Engineer: A glutamate sits among leucines and a valine at this site on a SnoaL-like domain-containing protein from Teratosphaeria. The binder is a nanobody, with residues numbered sequentially along each chain.

Target: MRTAIIISTLAFVSAAIAGGGDNNDRPYHDSLSQSQAEEIVGKFSAVLSGHGYQGMTINQTAQSVVAQDYVEYSQSLQSLEGVPLGGPTATSYKEWYDRVTAHPTADIVTNEVLVAGDHNILWSWTFPHIGSSQYEVSGFALLRIDSEQKICQRKFEFNSLAWALDLNALKKFCSS

Starting nanobody: EVQLVESGGGLVQAGGSLRLSCVASGIDIEGANIAWYRQPPGNERDWVATIYGDRTYYADSVKGRFTVSRDNAKNTLYLQMNSLEPEDTATYYCWDFVSNIWGQGTLVTVSS

Modelled complex:
């Protein structure tokens, strides 16, 4: 898969990275290469879609790319599910993996993969359809990568209105 | 394909308790984030509670009285309702937002 990579802006990512120091997992300064970041995103997106990556099973793929101490945040997801905003949406690998395998998403299109600082990936993605295909849903994820090249933190946000509309979910909150 | 079926509704006196069930098929309840909603007679559906991974969330009107739990072996979500009040009278639904599937509902009537 060839992804056209446009390295256009770092200002947005710079603000996110400035506060994220973790001194205990950097024995020496190695930045992620673009190809490493694309492989991580490829594996992660495959698992989210209910697939393994390049001949691996879904379980093998997930274990290779997501850390056991994985933590996840998304207010977009929380608002869609009608729970209070703030706090994590997953606090472990197991919680995340159980959710993903209970209802895998449809195909995910990767728009861009940007390496930010030494250990972060900004991933721009689109779901072409979640339900009716009337609305595509676009979003971003900030992925923090640990010393084993696994995702240990994911912060993601997306167009939650488009998601609700494509699922026809807004109408279910109204009296008929 | 996902299906949710509620049961356990009925007539109960104020101060009583009732346990609702939501049986899922086509999805593993262990990994699902499922919400309970209720629709009082002549009113809109109101959010009641959500199980979100190992965390639970409750509407202010039911906190301390209602508890959500799972039985993974039975692929079933429960809503334990204690200290019921007439204002709790409603049709109760479970909902999986990811699949956009609602159950058919189960009627709870709380008499004074």

Analyst: That glutamate is target Glu81. Every structure and outcome here is computed, with no measurement behind it.

Engineer: Binder Tyr57 rests on target Val83 and Pro84, while binder Asn100 hydrogen-bonds to the backbone of target Leu167 and touches Ala169. Do p.Tyr57Leu and p.Asn100Ser make the association less stable?

Analyst: Yes, it is predicted to become less stable. No reliable pose emerges. Losing the ring or shortening the hydrogen-bonding side chain could be responsible.

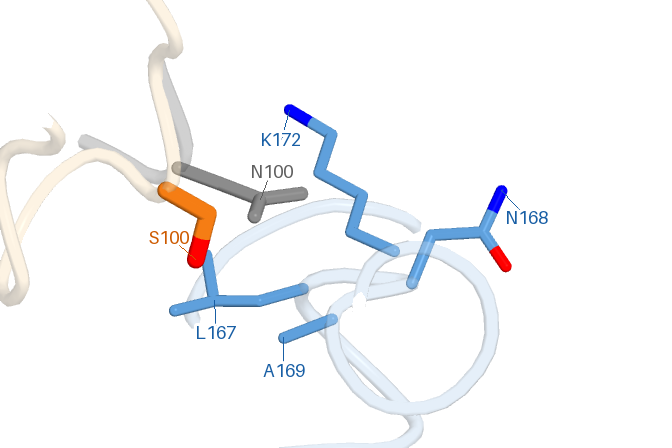
The p.Asn100Ser mutation, laid onto the earlier pose near target Leu167 and Ala169, with the old side chain gray, the new orange and target residues blue. In every panel, a dashed line is a polar contact in that particular model; only those that persist from model to model count as bonds in the text.

Engineer: Tyr52 in CDR2 touches target Glu81, Val83 and Thr89. Should I expect p.Tyr52Val to boost binding?

Analyst: No, expect a decline. The nanobody's placement becomes uncertain, perhaps because valine is too short to span those residues.

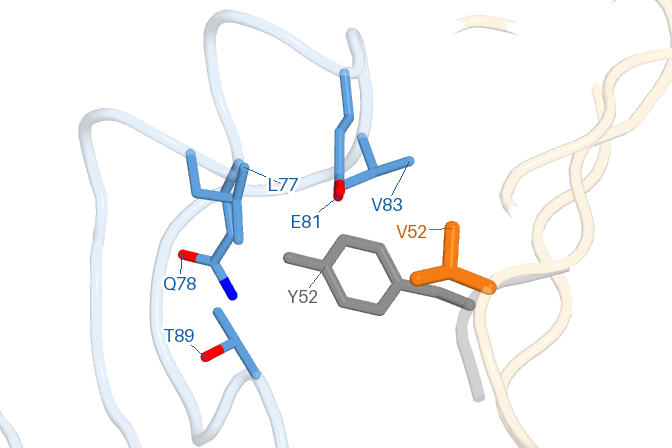
The p.Tyr52Val mutation near target Glu81, Val83 and Thr89.

Engineer: Binder Asn33 hydrogen-bonds to target Glu81, and binder Phe97 lies against target Leu80 and Trp163. Sort p.Asn33Ser with p.Phe97Gln into stronger binder, weaker binder or no change.

Analyst: A predicted weaker binder, without a dependable pose. Serine may fall short of the carboxylate, and polar glutamine seems ill suited to a hydrophobic patch.

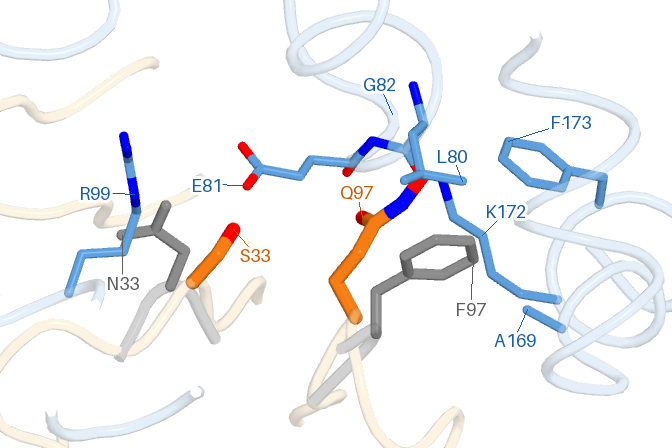
The p.Asn33Ser and p.Phe97Gln mutations near target Leu80 and Glu81.

Engineer: Gly31 in CDR1 grazes target Asp98, Arg99 and Ala102; Val98 in CDR3 touches target His103. Should I expect p.Gly31Tyr with p.Val98Tyr to leave binding intact, or change it?

Analyst: Expect a change for the better; this becomes the working design. Tyr31 covers target Asp98 and Ala102 and forms a backbone hydrogen bond to His103, which binder Tyr98 also touches. The pose shifts: binder Trp47 reaches target Val83, binder Tyr52 trades target Glu81 for Arg99, and binder Glu30 loses its salt bridge to target Lys94 but escapes the like charge of Asp98. Larger rings plausibly fill empty space, though neither earns the credit alone.

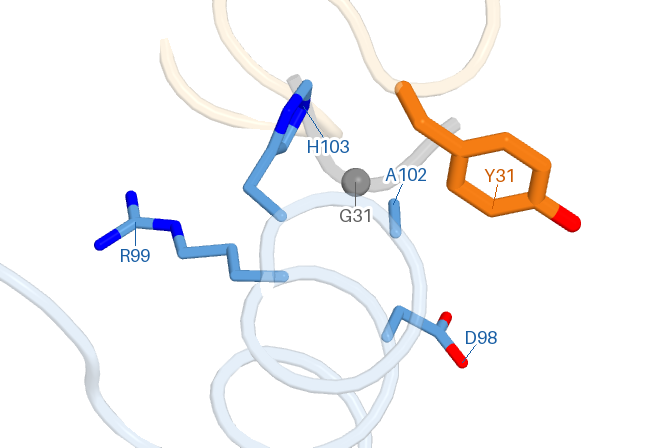
The p.Gly31Tyr mutation near target Asp98, Arg99, Ala102 and His103.

Engineer: Thr50 in CDR2 touches target Val83. Does p.Thr50His improve binding?

Analyst: No, a large regression is predicted, with no settled pose. The bulkier ring may be hard to accommodate in this particular design.

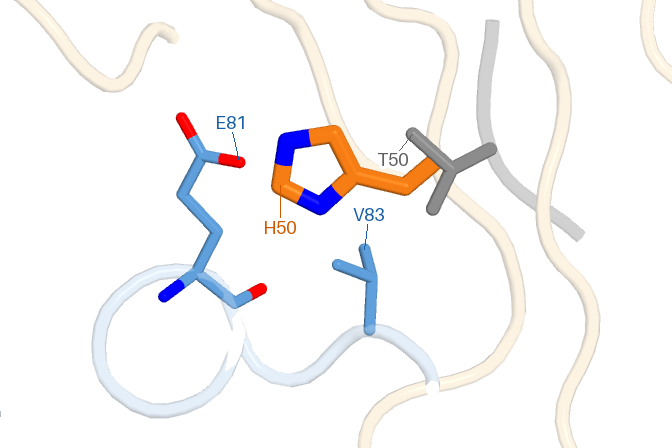
The p.Thr50His mutation near target Glu81 and Val83.

Engineer: Binder Asp28 has no steady contact, and binder Tyr57 still meets target Val83 and Pro84. Do p.Asp28Glu and p.Tyr57Phe destabilize the association?

Analyst: Yes, the modelled association is far less stable, and its geometry is unresolved. Both changes are conservative, and the contacts don't explain the loss.

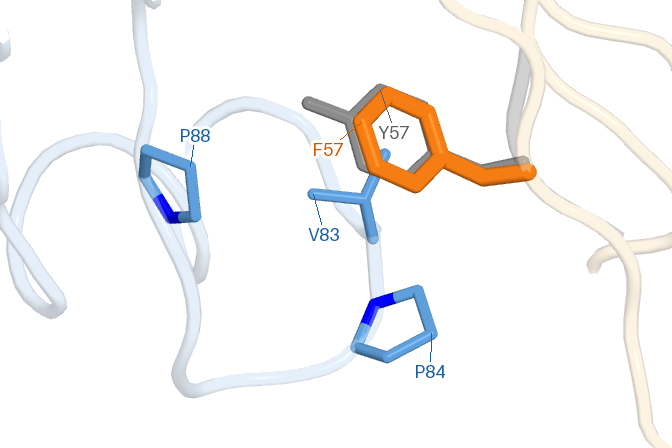
The p.Tyr57Phe mutation near target Val83, Pro84 and Pro88.

Engineer: Arg55 in CDR2 forms a salt bridge with target Glu95, hydrogen-bonds to Thr91 and the Thr89 backbone, and touches Ala90. Should I expect a boost from p.Arg55Leu?

Analyst: No, expect a steep decline, with no credible pose. Leucine offers neither a charge nor side-chain hydrogen-bond donors, so that polar network probably collapses.

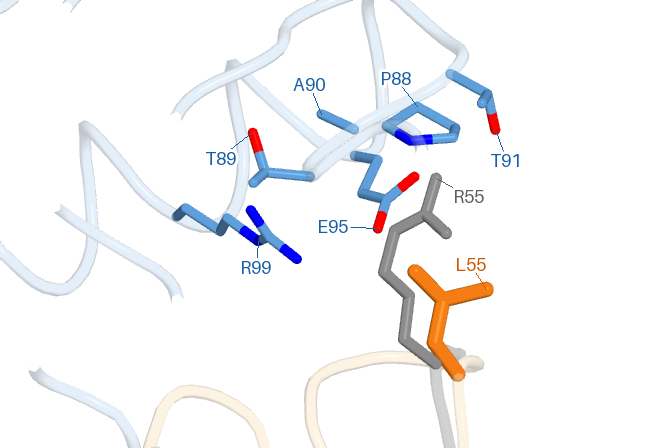
The p.Arg55Leu mutation, laid onto the earlier pose near target Thr89, Thr91 and Glu95.

Engineer: In CDR3, Phe97 now meets target Leu77, Leu80 and Glu81, while Ser99 has no lasting contact. Is p.Phe97Trp with p.Ser99Asn stronger, weaker or unchanged?

Analyst: Much weaker, by prediction, and not reliably placed. Tryptophan may be too large for that patch, although the asparagine could contribute.

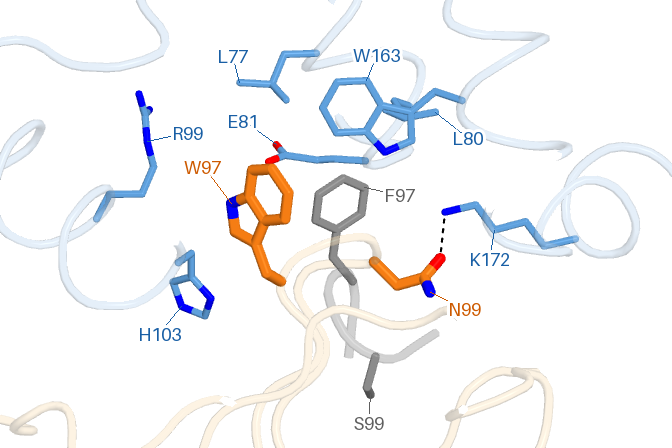
The p.Phe97Trp and p.Ser99Asn mutations near target Leu77, Leu80 and Glu81.

Engineer: Binder Asn33 still hydrogen-bonds to target Glu81, and binder Tyr98 touches target His103. Do p.Asn33Gly and p.Tyr98Phe leave binding intact, or change it?

Analyst: They change predicted binding much for the worse, leaving the pose in doubt. Glycine removes the amide facing Glu81, a plausible cause, but the tyrosine's hydroxyl goes too.

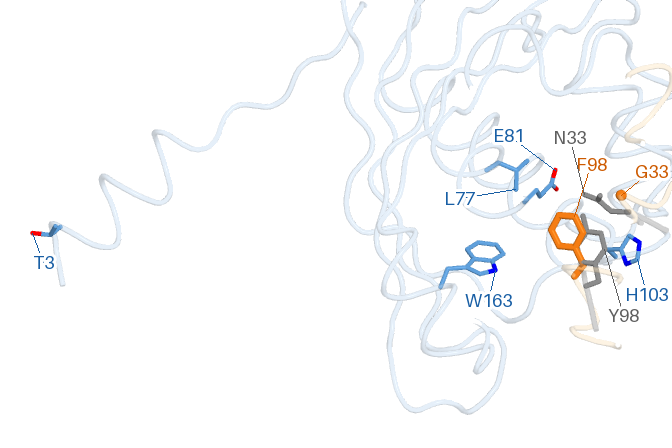
The p.Asn33Gly and p.Tyr98Phe mutations near target Glu81 and His103.

Engineer: Binder Tyr52 leans on target Arg99, and binder Arg55 holds target Thr89, Thr91 and Glu95. Is p.Tyr52Leu with p.Arg55Trp an improvement?

Analyst: No, a severe computed regression, with no clear arrangement. Losing the arginine's charge again may suffice, so this says little about the leucine.

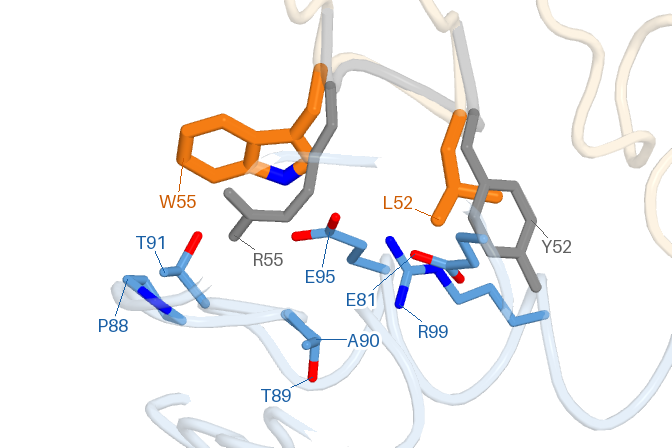
The p.Tyr52Leu and p.Arg55Trp mutations, laid onto the earlier pose near target Thr89, Glu95 and Arg99.

Engineer: With binder Tyr52 on target Arg99 and binder Tyr57 on target Val83 and Pro84, do p.Tyr52Trp and p.Tyr57Phe make the association less stable?

Analyst: Yes, less stable in the prediction. Trp52 reaches target Leu77, Glu81, Val83, Thr89 and Arg99, while Phe57 keeps the tyrosine's partners. The pose shifts, so accommodating the larger ring may cost more than the added contact returns.

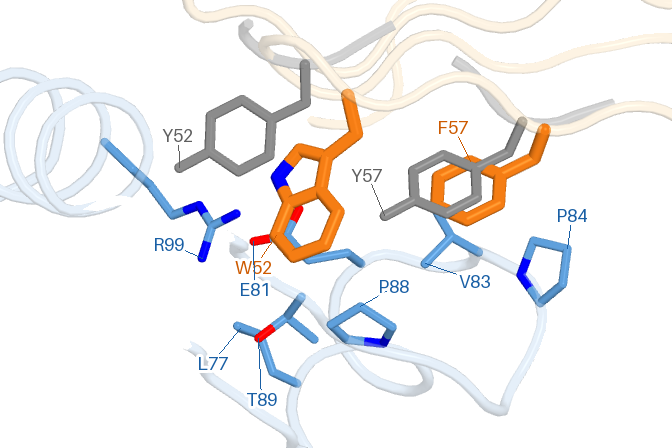
The p.Tyr52Trp and p.Tyr57Phe mutations near target Glu81, Val83, Pro84 and Arg99.

Engineer: Asp54 in CDR2 has no steady partner, and binder Tyr98 touches target His103. Should p.Asp54Glu with p.Tyr98Asp boost binding?

Analyst: No, expect a sharp decline and no trustworthy pose. Replacing a ring with a short, charged side chain may sacrifice packing, though the pair cannot establish that.

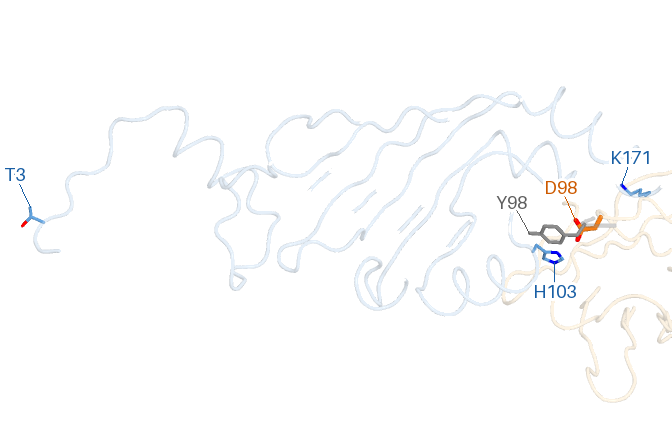
The p.Tyr98Asp mutation near target Thr3, His103 and Lys171.

Engineer: Binder Asp28 makes no regular contact, and binder Phe97 meets target Leu77, Leu80 and Glu81. Where does p.Asp28Ile with p.Phe97Leu fall: stronger, weaker or unchanged?

Analyst: Far weaker, as modelled, without a convincing pose. Leucine is hydrophobic but may not replace a flat ring; the isoleucine could also disturb CDR1.

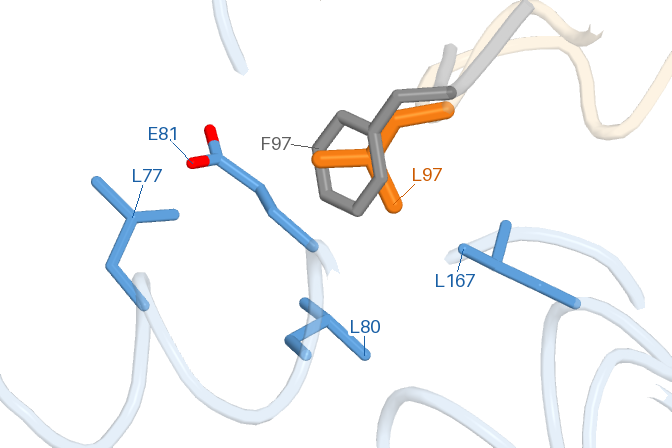
The p.Phe97Leu mutation near target Leu77, Leu80 and Glu81.

Engineer: Binder Ile27 has no steady contact in the working design. Does p.Ile27Val, with p.Phe97Trp at that same leucine patch, preserve binding or change it?

Analyst: Expect a large change for the worse, with placement again uncertain. Both designs carrying Trp97 fare badly, suggesting crowding, but neither isolates it.

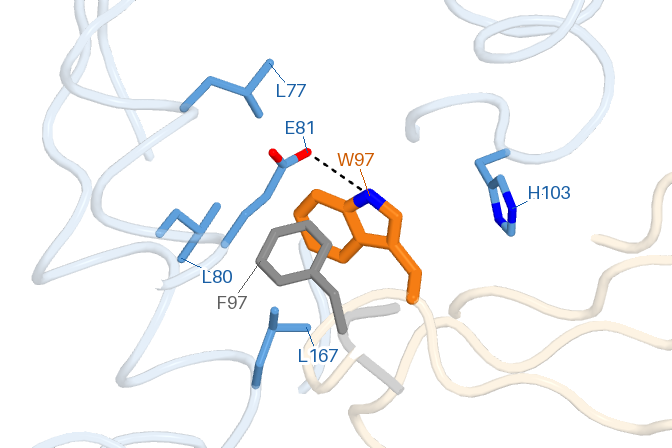
The p.Phe97Trp mutation near target Leu77, Leu80 and Glu81.

Engineer: Binder Asp54 still lacks a steady partner. Is p.Asp54Glu alone an improvement?

Analyst: Yes, a predicted improvement, and it joins the working design. Glu54 has no steady partner either, so contacts don't explain the gain. The result does point to p.Tyr98Asp as the problem in their earlier pairing.

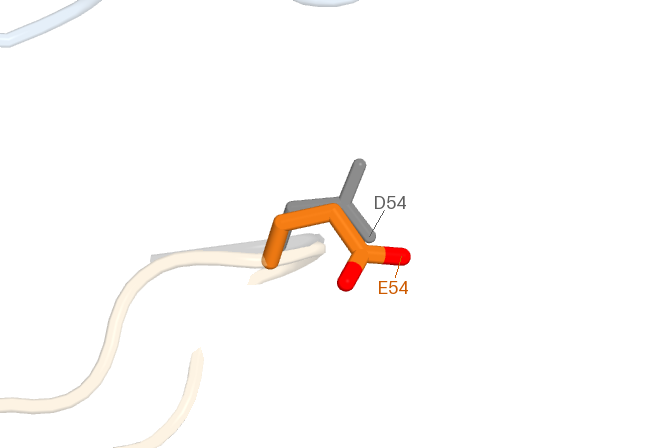
The p.Asp54Glu mutation, with no target residue close enough to draw.

Engineer: Ile34 in CDR1 makes no lasting target contact, and binder Thr50 touches target Val83. Do p.Ile34Met and p.Thr50His make the association less stable?

Analyst: No, it is predicted to become more stable, and both enter the working design. His50 meets target Glu81 and Val83, while Met34 has no steady contact. Binder Asp28, Glu30 and Ala32 gain backbone hydrogen bonds to target His103, as binder Tyr31 loses its own. Binder Tyr98 leaves His103, and binder Tyr57 leaves target Pro84. Since histidine alone fared badly, Met34 or the Glu54 now present may help the loops accommodate it.

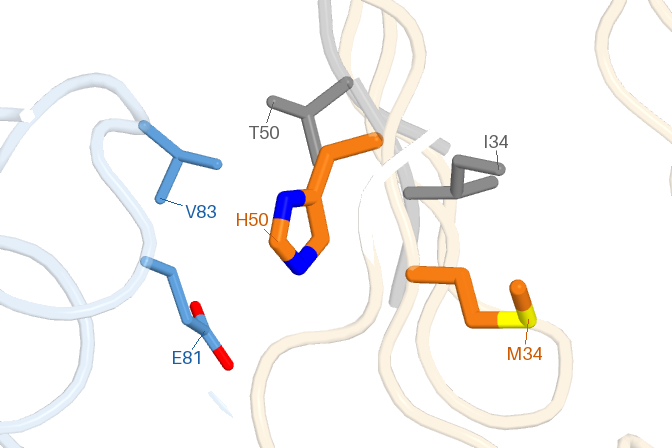
The p.Ile34Met and p.Thr50His mutations near target Glu81 and Val83.

Engineer: Binder Asp28 and Ala32 both make backbone hydrogen bonds to target His103, and Ala32 also nestles against it. Should I expect p.Asp28Gln with p.Ala32Ser to boost binding?

Analyst: No, expect a heavy decline, with no well-defined pose. Backbone bonds depend on loop shape, which either mutation might alter.

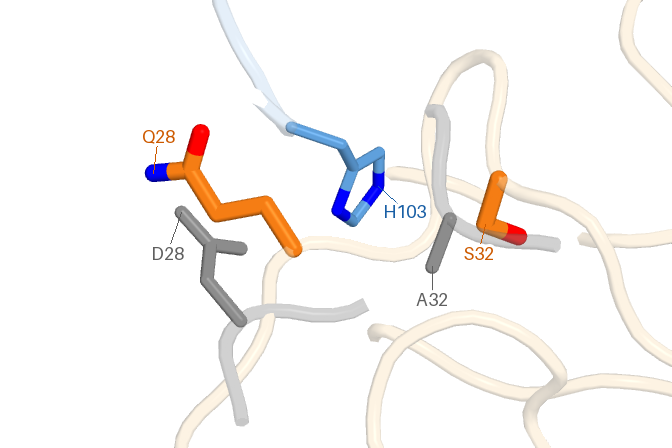
The p.Asp28Gln and p.Ala32Ser mutations near target His103.

Engineer: Binder His50 meets target Glu81 and Val83, while binder Tyr98 only brushes target Ala4 and Leu167. Sort p.His50Thr with p.Tyr98Phe: stronger, weaker or unchanged?

Analyst: A predicted weaker binder. Thr50 keeps only Val83, and Phe98 touches target His103. Binder Tyr31 regains its backbone bond to His103 but leaves target Asp98, and binder Tyr57 recovers target Pro84. Binder Asp28 and Glu30 lose their His103 bonds, which may contribute to the decline along with the lost Glu81 contact.

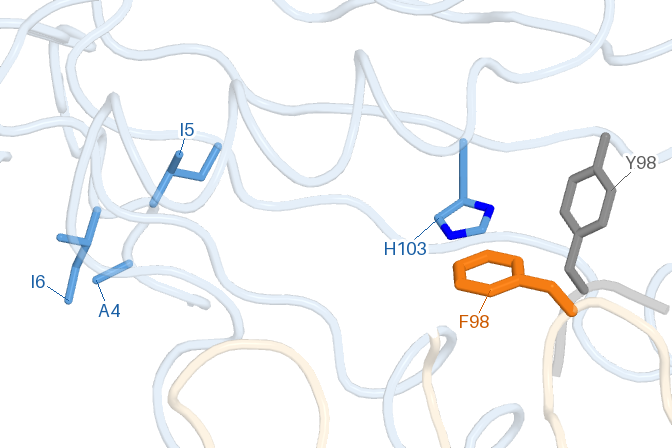
The p.Tyr98Phe mutation near target Ala4, Ile5, Ile6 and His103.

Engineer: Which design is best overall?

Analyst: The one carrying p.Gly31Tyr, p.Ile34Met, p.Thr50His, p.Asp54Glu and p.Val98Tyr. Its predicted binding is far better than the start's, with moderate confidence in the interface.

Final nanobody: EVQLVESGGGLVQAGGSLRLSCVASGIDIEYANMAWYRQPPGNERDWVAHIYGERTYYADSVKGRFTVSRDNAKNTLYLQMNSLEPEDTATYYCWDFYSNIWGQGTLVTVSS

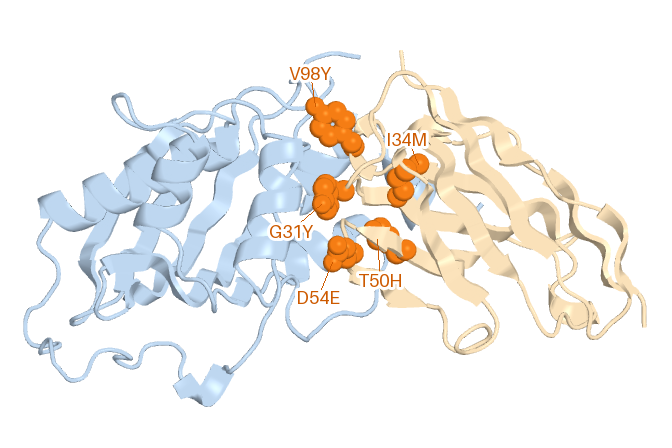
The final complex, with the target pale blue, the binder pale orange and the changed side chains as orange spheres.

Engineer: What does this target want from a binder?

Analyst: The predictions favor arginine at binder position 55, bridging target Glu95 and hydrogen-bonding to Thr89 and Thr91, and tyrosine at 52, against target Arg99. These have the clearest support, from single mutations.

Evidence from paired mutations favors binder Phe97 on target Leu77, Leu80 and Trp163, binder Asn33 donating a hydrogen bond to target Glu81, and binder Tyr31 over target Asp98 and Ala102. It also supports keeping binder Tyr57 on target Val83, binder Asn100 bonded to the target backbone at Leu167 and Asn168, and a CDR1 shape that presents its backbone to target His103. Binder His50 is favored only alongside Met34 and Glu54, so contacts alone are an incomplete guide.

On the binder, the predictions argue against removing the charge at 55, shrinking or enlarging the rings at 52 and 97, shortening the amides at 33 and 100, and replacing the tyrosine at 98 with aspartate.